# Nanobody variants against a DUF3303 domain-containing protein

Target, a DUF3303 domain-containing protein from the Bacteroidota/Chlorobiota group: MTYMIIERYYRYKVKKLYQRLEVRGRQLPEGVTYINSWVDEGMSTCYQVMESESHEQLKAWMSQWKEFCEFEVIPVISSEEAKKRALQG

Starting nanobody, numbered sequentially along the chain: EVQLVESGGGLVQPGGSLRLSCAASGFTFSDYYLSWVRQAPGKGLEWIGVISYRGNTRYNPSLKSLVTISRDNSKNTLYLQMNSLRAEDTATYYCARSWWFYTGNGLDDLDIWGQGTTVTVSS

A model of the two together, with the target as the first chain:
């Protein structure tokens, strides 16, 4: 399944987050795949797309990073799938 | 040691208002998302809404016009304001916590729950 993860940084921890990321990478467990991410220009929020078998596998990964940000996890579908659902009568 | 305790329940007339409180102890309150959940007699759990560390809220769309969630991190207290109450709002109301929020099912990943406070809406 595909998930959008909204990561709202704790302001005073942003530098430490990126230092850890540079040294250790994302440390993804098996079954969790990073697709891409974008950070707002003010450096406050990251919008990240991940694939995982379940949100429980994402929880295990996010727990390693919870000191740096709040997490909101949204199960998402592609625009093509959304179109199919919207036009289905 | 880790506790959430709801209070403020009771009997209220239709059209009335009620504010529930949830007192937290044994953990760092400001590090958690907090949710309100209710269960009407003979029914399943219904997620009401959630409030983030920073005070951002999300609500069950069917209840959004009736409820307001707030928190006071200095008092370790979560609140639920309910307005324009109806008989179908009769339920046991629970607070619960999570360190993250999953929008696919607001009941998922709630790890600590209070014992609940009962609200009865009756004339």
């Amino acid at each position: 399944m595909t998930y959008m993860i909204i990561e709202r940084y704790y302001r005073y921890k942003v530098k430490k987050l990126y230092q850890r990321l540079e040294v250790r990478g994302r440390q993804l467990p098996e079954g969790v795949t990073y697709i891409n991410s974008w950070v707002d220009e003010g450096m406050s929020t990251c919008y990240q797309v991940m694939e995982s078998e379940s949100h429980e596998q994402l929880k295990a990964w996010m727990s390693q990073w919870k000191e740096f940000c709040e997490f909101e996890v949204i199960p998402v579908i592609s625009s093509e799938e959304a179109k199919k659902r919207a036009l289905q009568g | 040691e880790v506790q959430l305790v709801e209070s403020g329940g009771g009997l209220v007339q239709p059209g009335g208002s009620l504010r529930l409180s949830c007192a937290a102890s044994g953990f760092t309150f400001s590090d958690y998302y907090l949710s309100w959940v209710r269960q009407a007699p003979g029914k399943g759990l219904e997620w009401i809404g959630v409030i983030s560390y920073r005070g951002n809220t999300r609500y069950n769309p069917s209840l959004k016009s009736l409820v307001t969630i707030s928190r006071d991190n200095s008092k370790n207290t979560l609140y639920l304001q309910m307005n324009s109450l109806r008989a179908e709002d009769t339920a046991t109301y629970y607070c619960a916590r999570s360190w993250w929020f999953y929008t696919g099912n607001g009941l998922d990943d709630l790890d600590i729950w209070g014992q609940g406070t009962t609200v009865t809406v009756s004339s």

All structures and binding outcomes here are computed predictions, and none comes from an experiment.

## CDR3 and CDR2 at the target's strands

When Phe101Tyr/Tyr102Val goes into CDR3, predicted affinity falls, and the starting design remains the reference, the best design so far. There, binder Phe101 forms backbone hydrogen bonds with target Phe71 and Val73, while binder Tyr102 rests against target Tyr3, His55, Val73 and Pro75. The variant cannot be placed reliably on the target, and neither swap can be blamed alone.

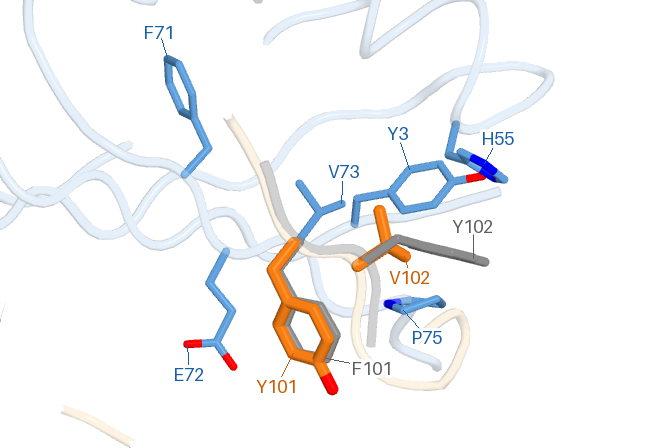
Phe101Tyr/Tyr102Val, old side chains gray and new ones orange, with target Tyr3, His55, Phe71, Glu72, Val73 and Pro75 in blue. In every panel, a dashed line is a polar contact in that particular model; the text follows the consensus of the predictions, so the two can differ.

With Tyr53Pro/Asn56Arg in CDR2, predicted binding goes up, and this variant becomes the reference. Binder Pro53 still touches target Glu70 but leaves target Tyr10, and binder Arg56 lies against target Arg8 despite their like charges. The gain may come through neighbors: binder Ser52 now hydrogen-bonds to target Glu70, while binder Arg54 forms a salt bridge with it and takes over the contact with target Tyr10.

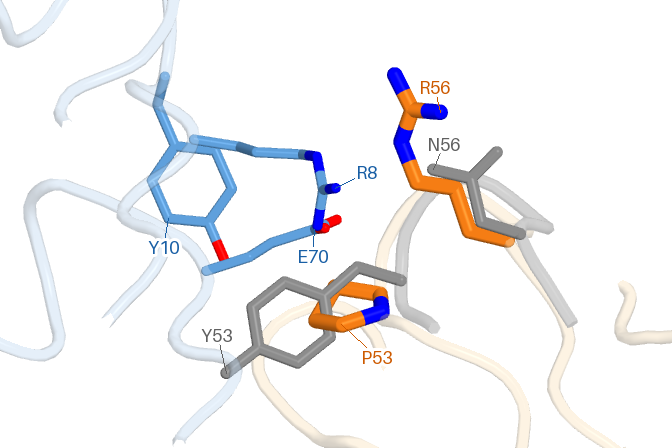
Tyr53Pro/Asn56Arg with target Arg8, Tyr10 and Glu70.

The Thr103Ala variant is predicted to bind far better and is carried forward. This CDR3 residue keeps its backbone pairing with target Val73 and its contact with target Ile74, but sheds another hydrogen bond to that valine and a contact with target Glu72. The lost contacts do not explain the gain; possibly the branched, polar threonine fits awkwardly against this strand.

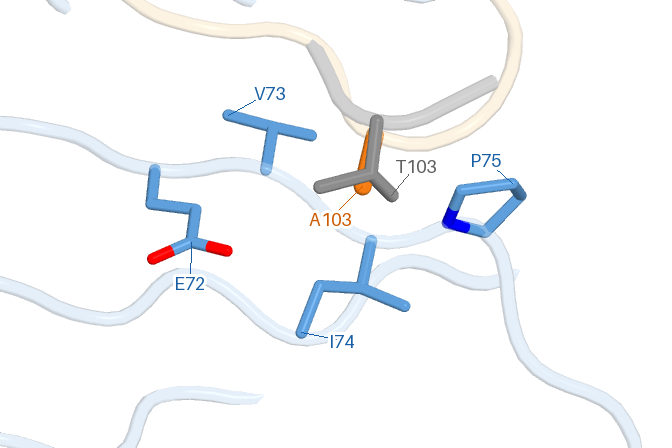
Thr103Ala with target Glu72, Val73 and Ile74.

Computed binding by Leu34Met/Ala103Phe trails the reference by a wide margin. Binder residue 34, in CDR1, has no stable target contact before or after. Binder Phe103 keeps the backbone pairing and reaches target Glu72, while binder Asp108 loses a hydrogen bond to target His55. Either swap could be responsible, and neither is kept.

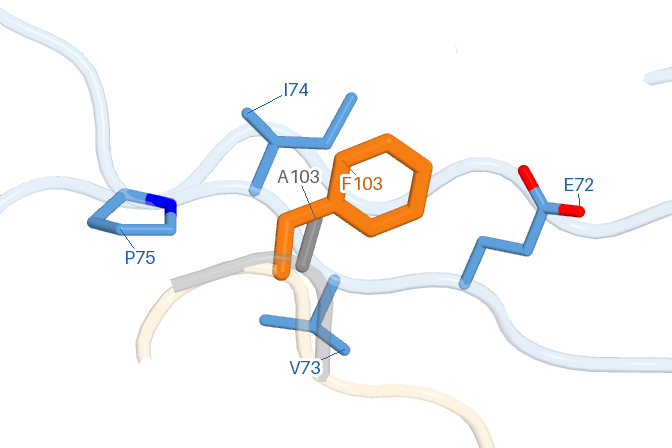
Ala103Phe with target Glu72, Val73 and Ile74.

Arg58Tyr/Ala103Phe/Gly106Pro rates as a better binder in the prediction and becomes the reference. In CDR2, Tyr58 replaces a salt bridge to target Glu72 with a hydrogen bond and packing, and binder Tyr33 now engages the same glutamate. Binder Phe103 lies on the hydrophobic target Val73 and Ile74. Binder Pro106 makes no lasting contact but may stiffen CDR3. Phenylalanine at 103 is thus acceptable in this setting, although no single swap can take the credit.

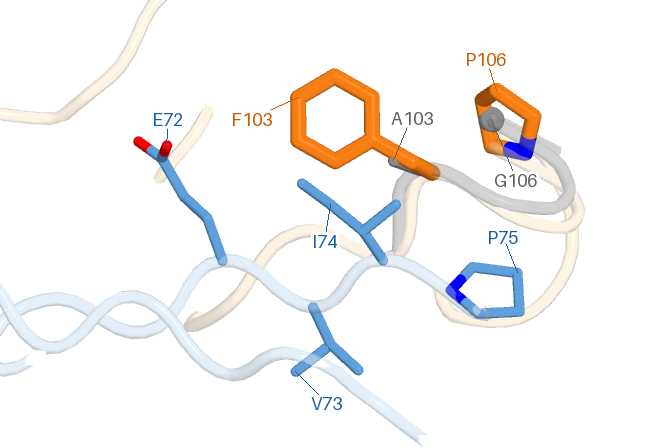
Ala103Phe/Gly106Pro with target Glu72, Val73, Ile74 and Pro75.

## CDR3 around target His55

The Asp108Pro variant is expected to bind less avidly than the reference. The aspartate sits against target His55, on a helix, and proline loses that contact. It may also constrain the loop unfavorably.

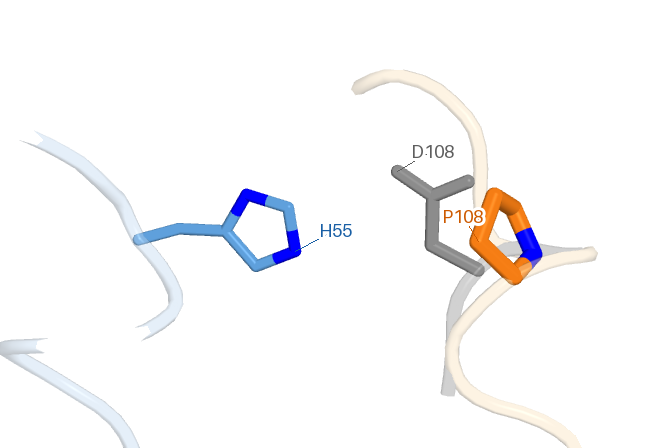
Asp108Pro with target His55.

When Tyr102Asn enters the binder, modelled affinity falls. Tyrosine spans target Tyr3, His55, Val73 and Pro75, whereas asparagine only grazes the last three. A small polar side chain appears unable to cover this largely nonpolar patch.

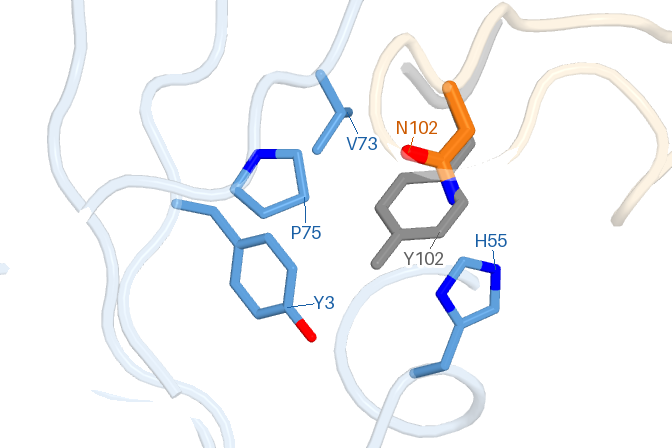
Tyr102Asn with target Tyr3, His55, Val73 and Pro75.

With Tyr102Asp, predicted binding goes down sharply. Aspartate hydrogen-bonds to target His55 and touches target Val73, but abandons the rest of the patch. The new bond probably cannot repay losing the ring and partly burying a charge.

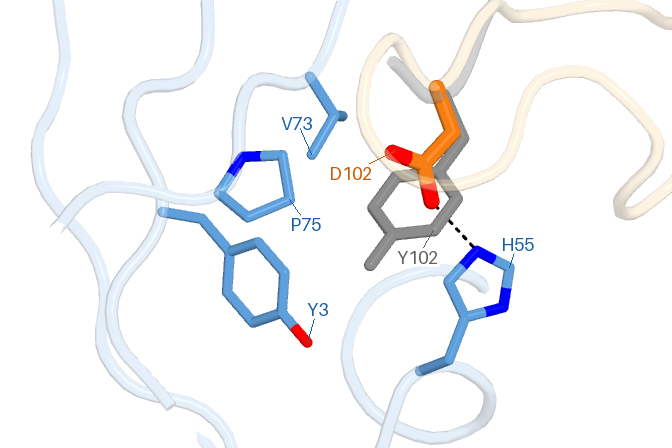
Tyr102Asp with target Tyr3, His55, Val73 and Pro75.

The Asp109Ser variant is predicted to bind about as well as the reference, which stays in place. Serine gives up a salt bridge to target Lys59 and a hydrogen bond to target His55, but removes a negative charge near target Glu56. These effects may cancel, or each may be small.

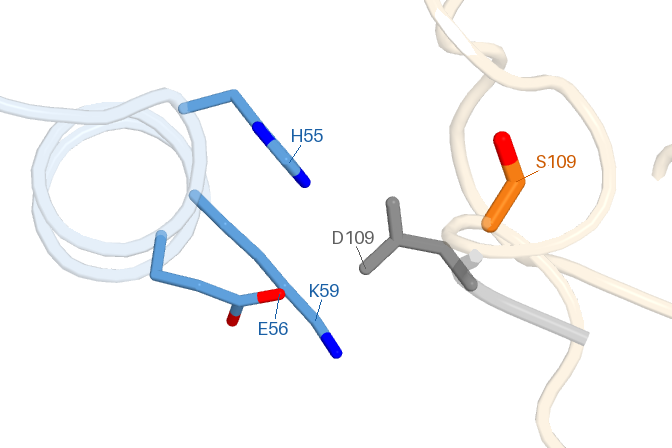
Asp109Ser with target His55, Glu56 and Lys59.

## CDR2 near target Arg8 and Glu70

Modelled binding by Pro53Tyr/Arg56Trp falls far behind the reference. Binder Tyr53 regains its contact with target Tyr10 and its backbone hydrogen bond to target Glu70, and binder Trp56 meets target Arg8 without charge repulsion. These seemingly favorable contacts do not account for the loss.

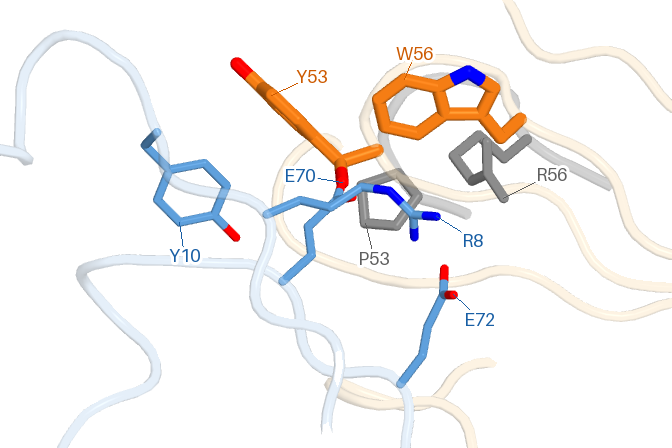
Pro53Tyr/Arg56Trp with target Arg8, Tyr10 and Glu70.

Ser52Thr is computed to be a far worse binder. Serine only brushes target Glu70 and Glu72, and threonine brushes just the latter, so the contacts explain little. The added methyl group may crowd CDR2 itself.

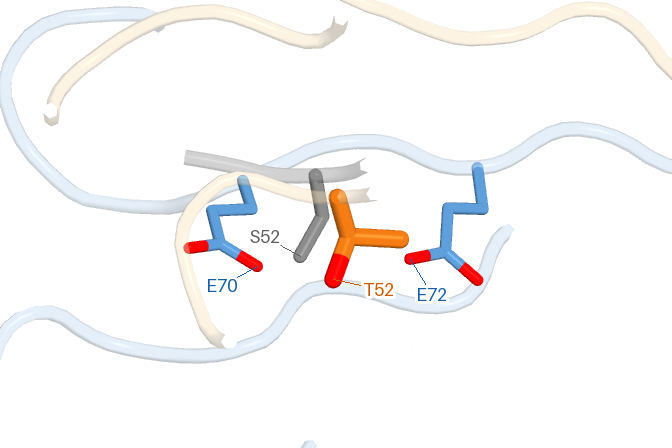
Ser52Thr with target Glu70 and Glu72.

## The aromatic stretch of CDR3

The Trp99Arg variant is expected to bind less tightly than the reference. Tryptophan lies along the target helix at Lys59, Met62, Ser63 and Lys66. Arginine retains only target Lys66, bonding to its backbone while bringing two positive charges together. Binder Trp100 also loses target His55 and Val73, suggesting that the ring at 99 helps position its neighbor.

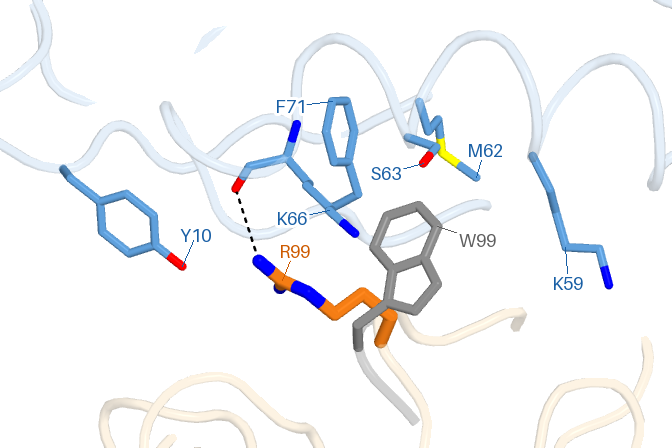
Trp99Arg with target Lys59, Met62, Ser63 and Lys66.

When Pro53Asn/Trp100Thr/Phe101Val is introduced, predicted affinity drops steeply. Binder Trp100 bridges target His55, Lys59, Met62, Phe71 and Val73, whereas threonine packs only against the methionine and bonds to the backbone of target Phe71. Binder Val101 loses its own backbone pairing with that residue, and binder Asn53 adds a hydrogen bond to target Tyr10. Lost hydrophobic packing is a plausible cause, but the swaps are not separated.

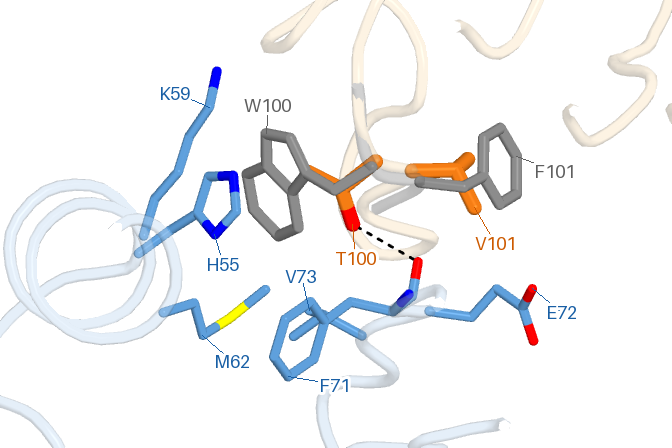
Trp100Thr/Phe101Val with target His55, Lys59, Met62, Phe71 and Val73.

With Tyr102Ser/Phe103Arg, computed binding goes far down. Binder Arg103 gains a salt bridge to target Glu72, while binder Tyr33 loses its hold on that glutamate. Binder Ser102 scarcely reaches the patch that tyrosine covers, which could be costly by itself, judging from the single swaps at 102.

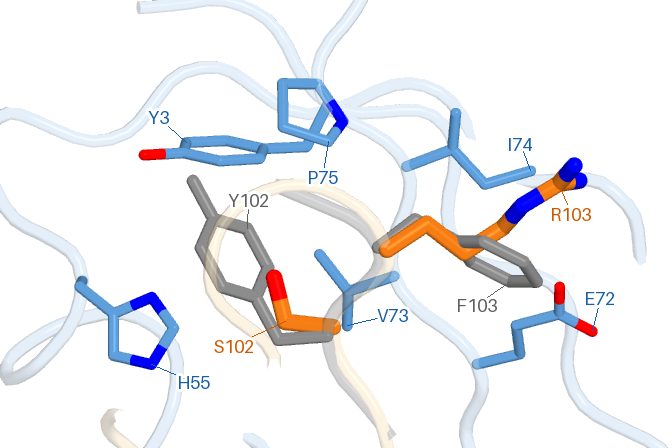
Tyr102Ser/Phe103Arg with target Tyr3, His55, Glu72 and Val73.

## Contacts across the three loops

The Arg56Glu/Asp108Asn variant is predicted to bind worse. Although its charge complements target Arg8, binder Glu56 makes no stable contact. Binder Arg54 also loses its hydrogen bonds to the backbone of target Arg8 and Tyr9. Binder Asn108 still touches target His55, so the CDR2 rearrangement is the more visible, though unproven, explanation.

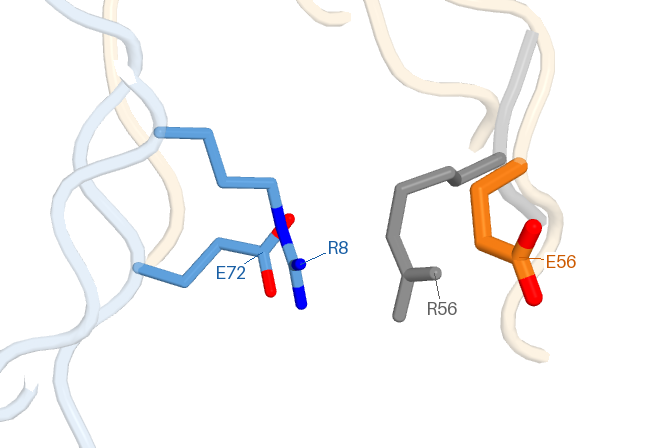
Arg56Glu with target Arg8 and Glu72.

Predicted binding by Tyr33Ala lags far behind the reference. This CDR1 tyrosine packs against target Glu70 and Glu72, and hydrogen-bonds to the latter and to the backbone of target Phe71. Alanine does none of this, which suggests that the site rewards a ring carrying a hydroxyl.

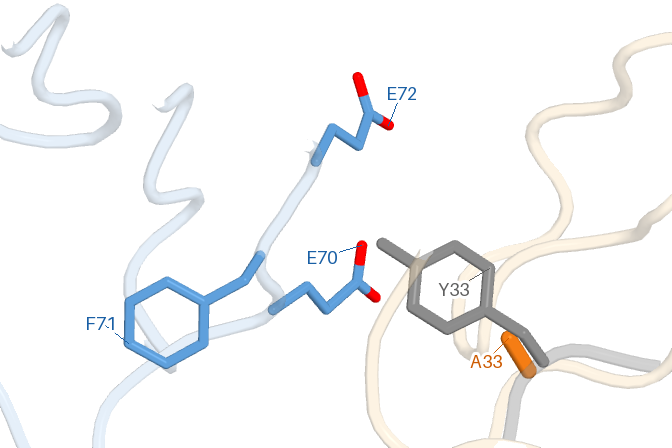
Tyr33Ala with target Glu70, Phe71 and Glu72.

Arg56Asn/Tyr102Asp/Phe103Arg is modelled as a far worse binder. No reliable bound structure emerges, so its contacts are unknown. The swaps remove the arginine beside target Arg8 and replace two rings on target Val73 with charged groups, and Tyr102Asp is already very unfavorable alone.

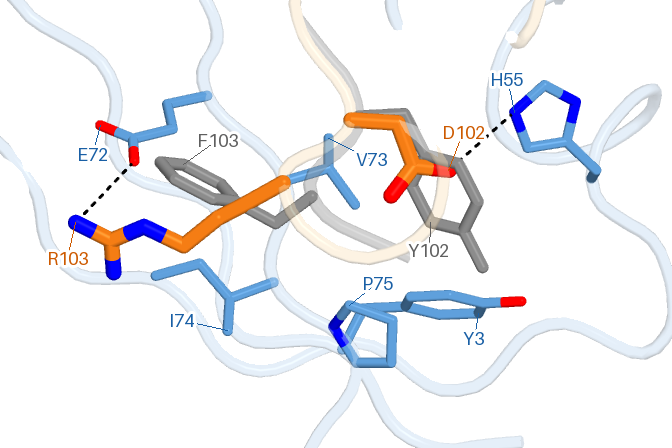
Tyr102Asp/Phe103Arg with target Tyr3, His55, Val73 and Ile74.

The Ser52Tyr/Trp99His/Phe101Val variant is expected to bind much less avidly than the reference. Binder Tyr52 hydrogen-bonds to target Glu72, apparently displacing the bonds from binder Tyr33 and Tyr58. Binder His99 keeps only target Lys66 on the helix, and binder Val101 loses the backbone bond to target Phe71. Any of these changes could contribute.

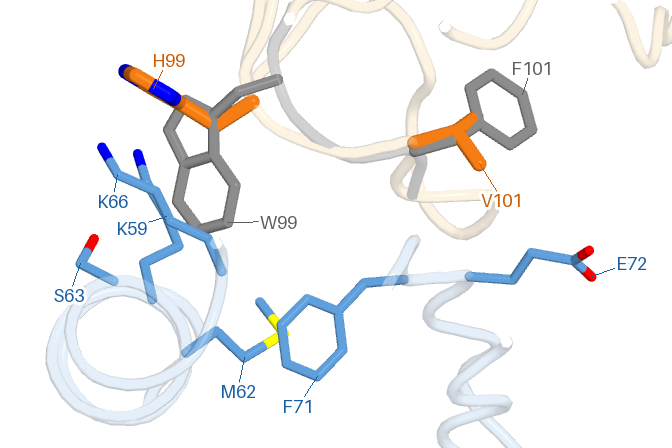
Trp99His/Phe101Val with target Met62, Lys66, Phe71 and Glu72.

When Trp99Gln/Asp108Ser goes into the binder, predicted affinity falls. Binder Gln99 touches only target Lys66, and binder Ser108 hardly reaches target His55. As with arginine at 99, binder Trp100 slips off target His55 and Val73, consistent with the two tryptophans working together, although the swap at 108 may share the blame.

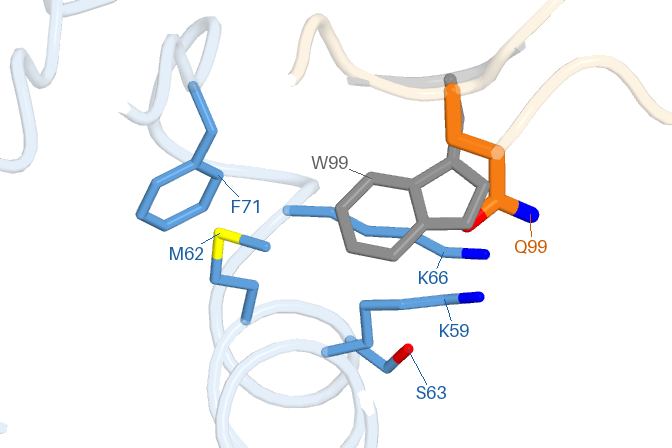
Trp99Gln with target Lys59, Met62, Ser63 and Lys66.

## The whole interface

The best design overall is Tyr53Pro/Asn56Arg/Arg58Tyr/Thr103Phe/Gly106Pro. It is predicted to bind far better than the start, and its interface is modelled with confidence.

Final sequence: EVQLVESGGGLVQPGGSLRLSCAASGFTFSDYYLSWVRQAPGKGLEWIGVISPRGRTYYNPSLKSLVTISRDNSKNTLYLQMNSLRAEDTATYYCARSWWFYFGNPLDDLDIWGQGTTVTVSS

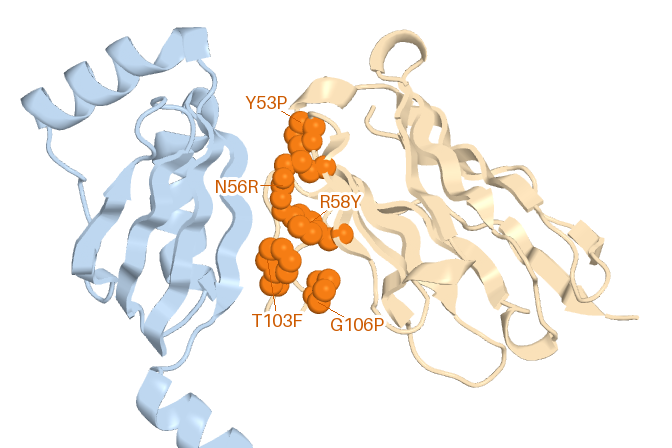
The final complex, with the target pale blue, the binder pale orange and side chains that differ from the start as orange spheres.

The predictions favor a binder whose CDR3 backbone, at 101 and 103, pairs with target Phe71 and Val73, with aromatic side chains around that pairing. Binder Trp99 covers the helix, Trp100 bridges helix and strand, and Tyr102 fills the patch between target Tyr3 and Pro75. Binder position 103 accepts nonpolar alanine or, depending on the accompanying swaps, phenylalanine. Every replacement of binder Phe101 fares worse, though none is tested alone.

At target Glu70 and Glu72, the predictions favor binder Tyr33 and a small serine at 52, together with Pro53, Arg54, Arg56 and Tyr58, whose separate contributions are unresolved. Binder Asp108 is best retained, whereas Asp109 tolerates serine. They disfavor trading the rings at binder 33, 99 and 102 for small or charged groups, enlarging residue 52, and giving up broad packing for an extra hydrogen bond or salt bridge.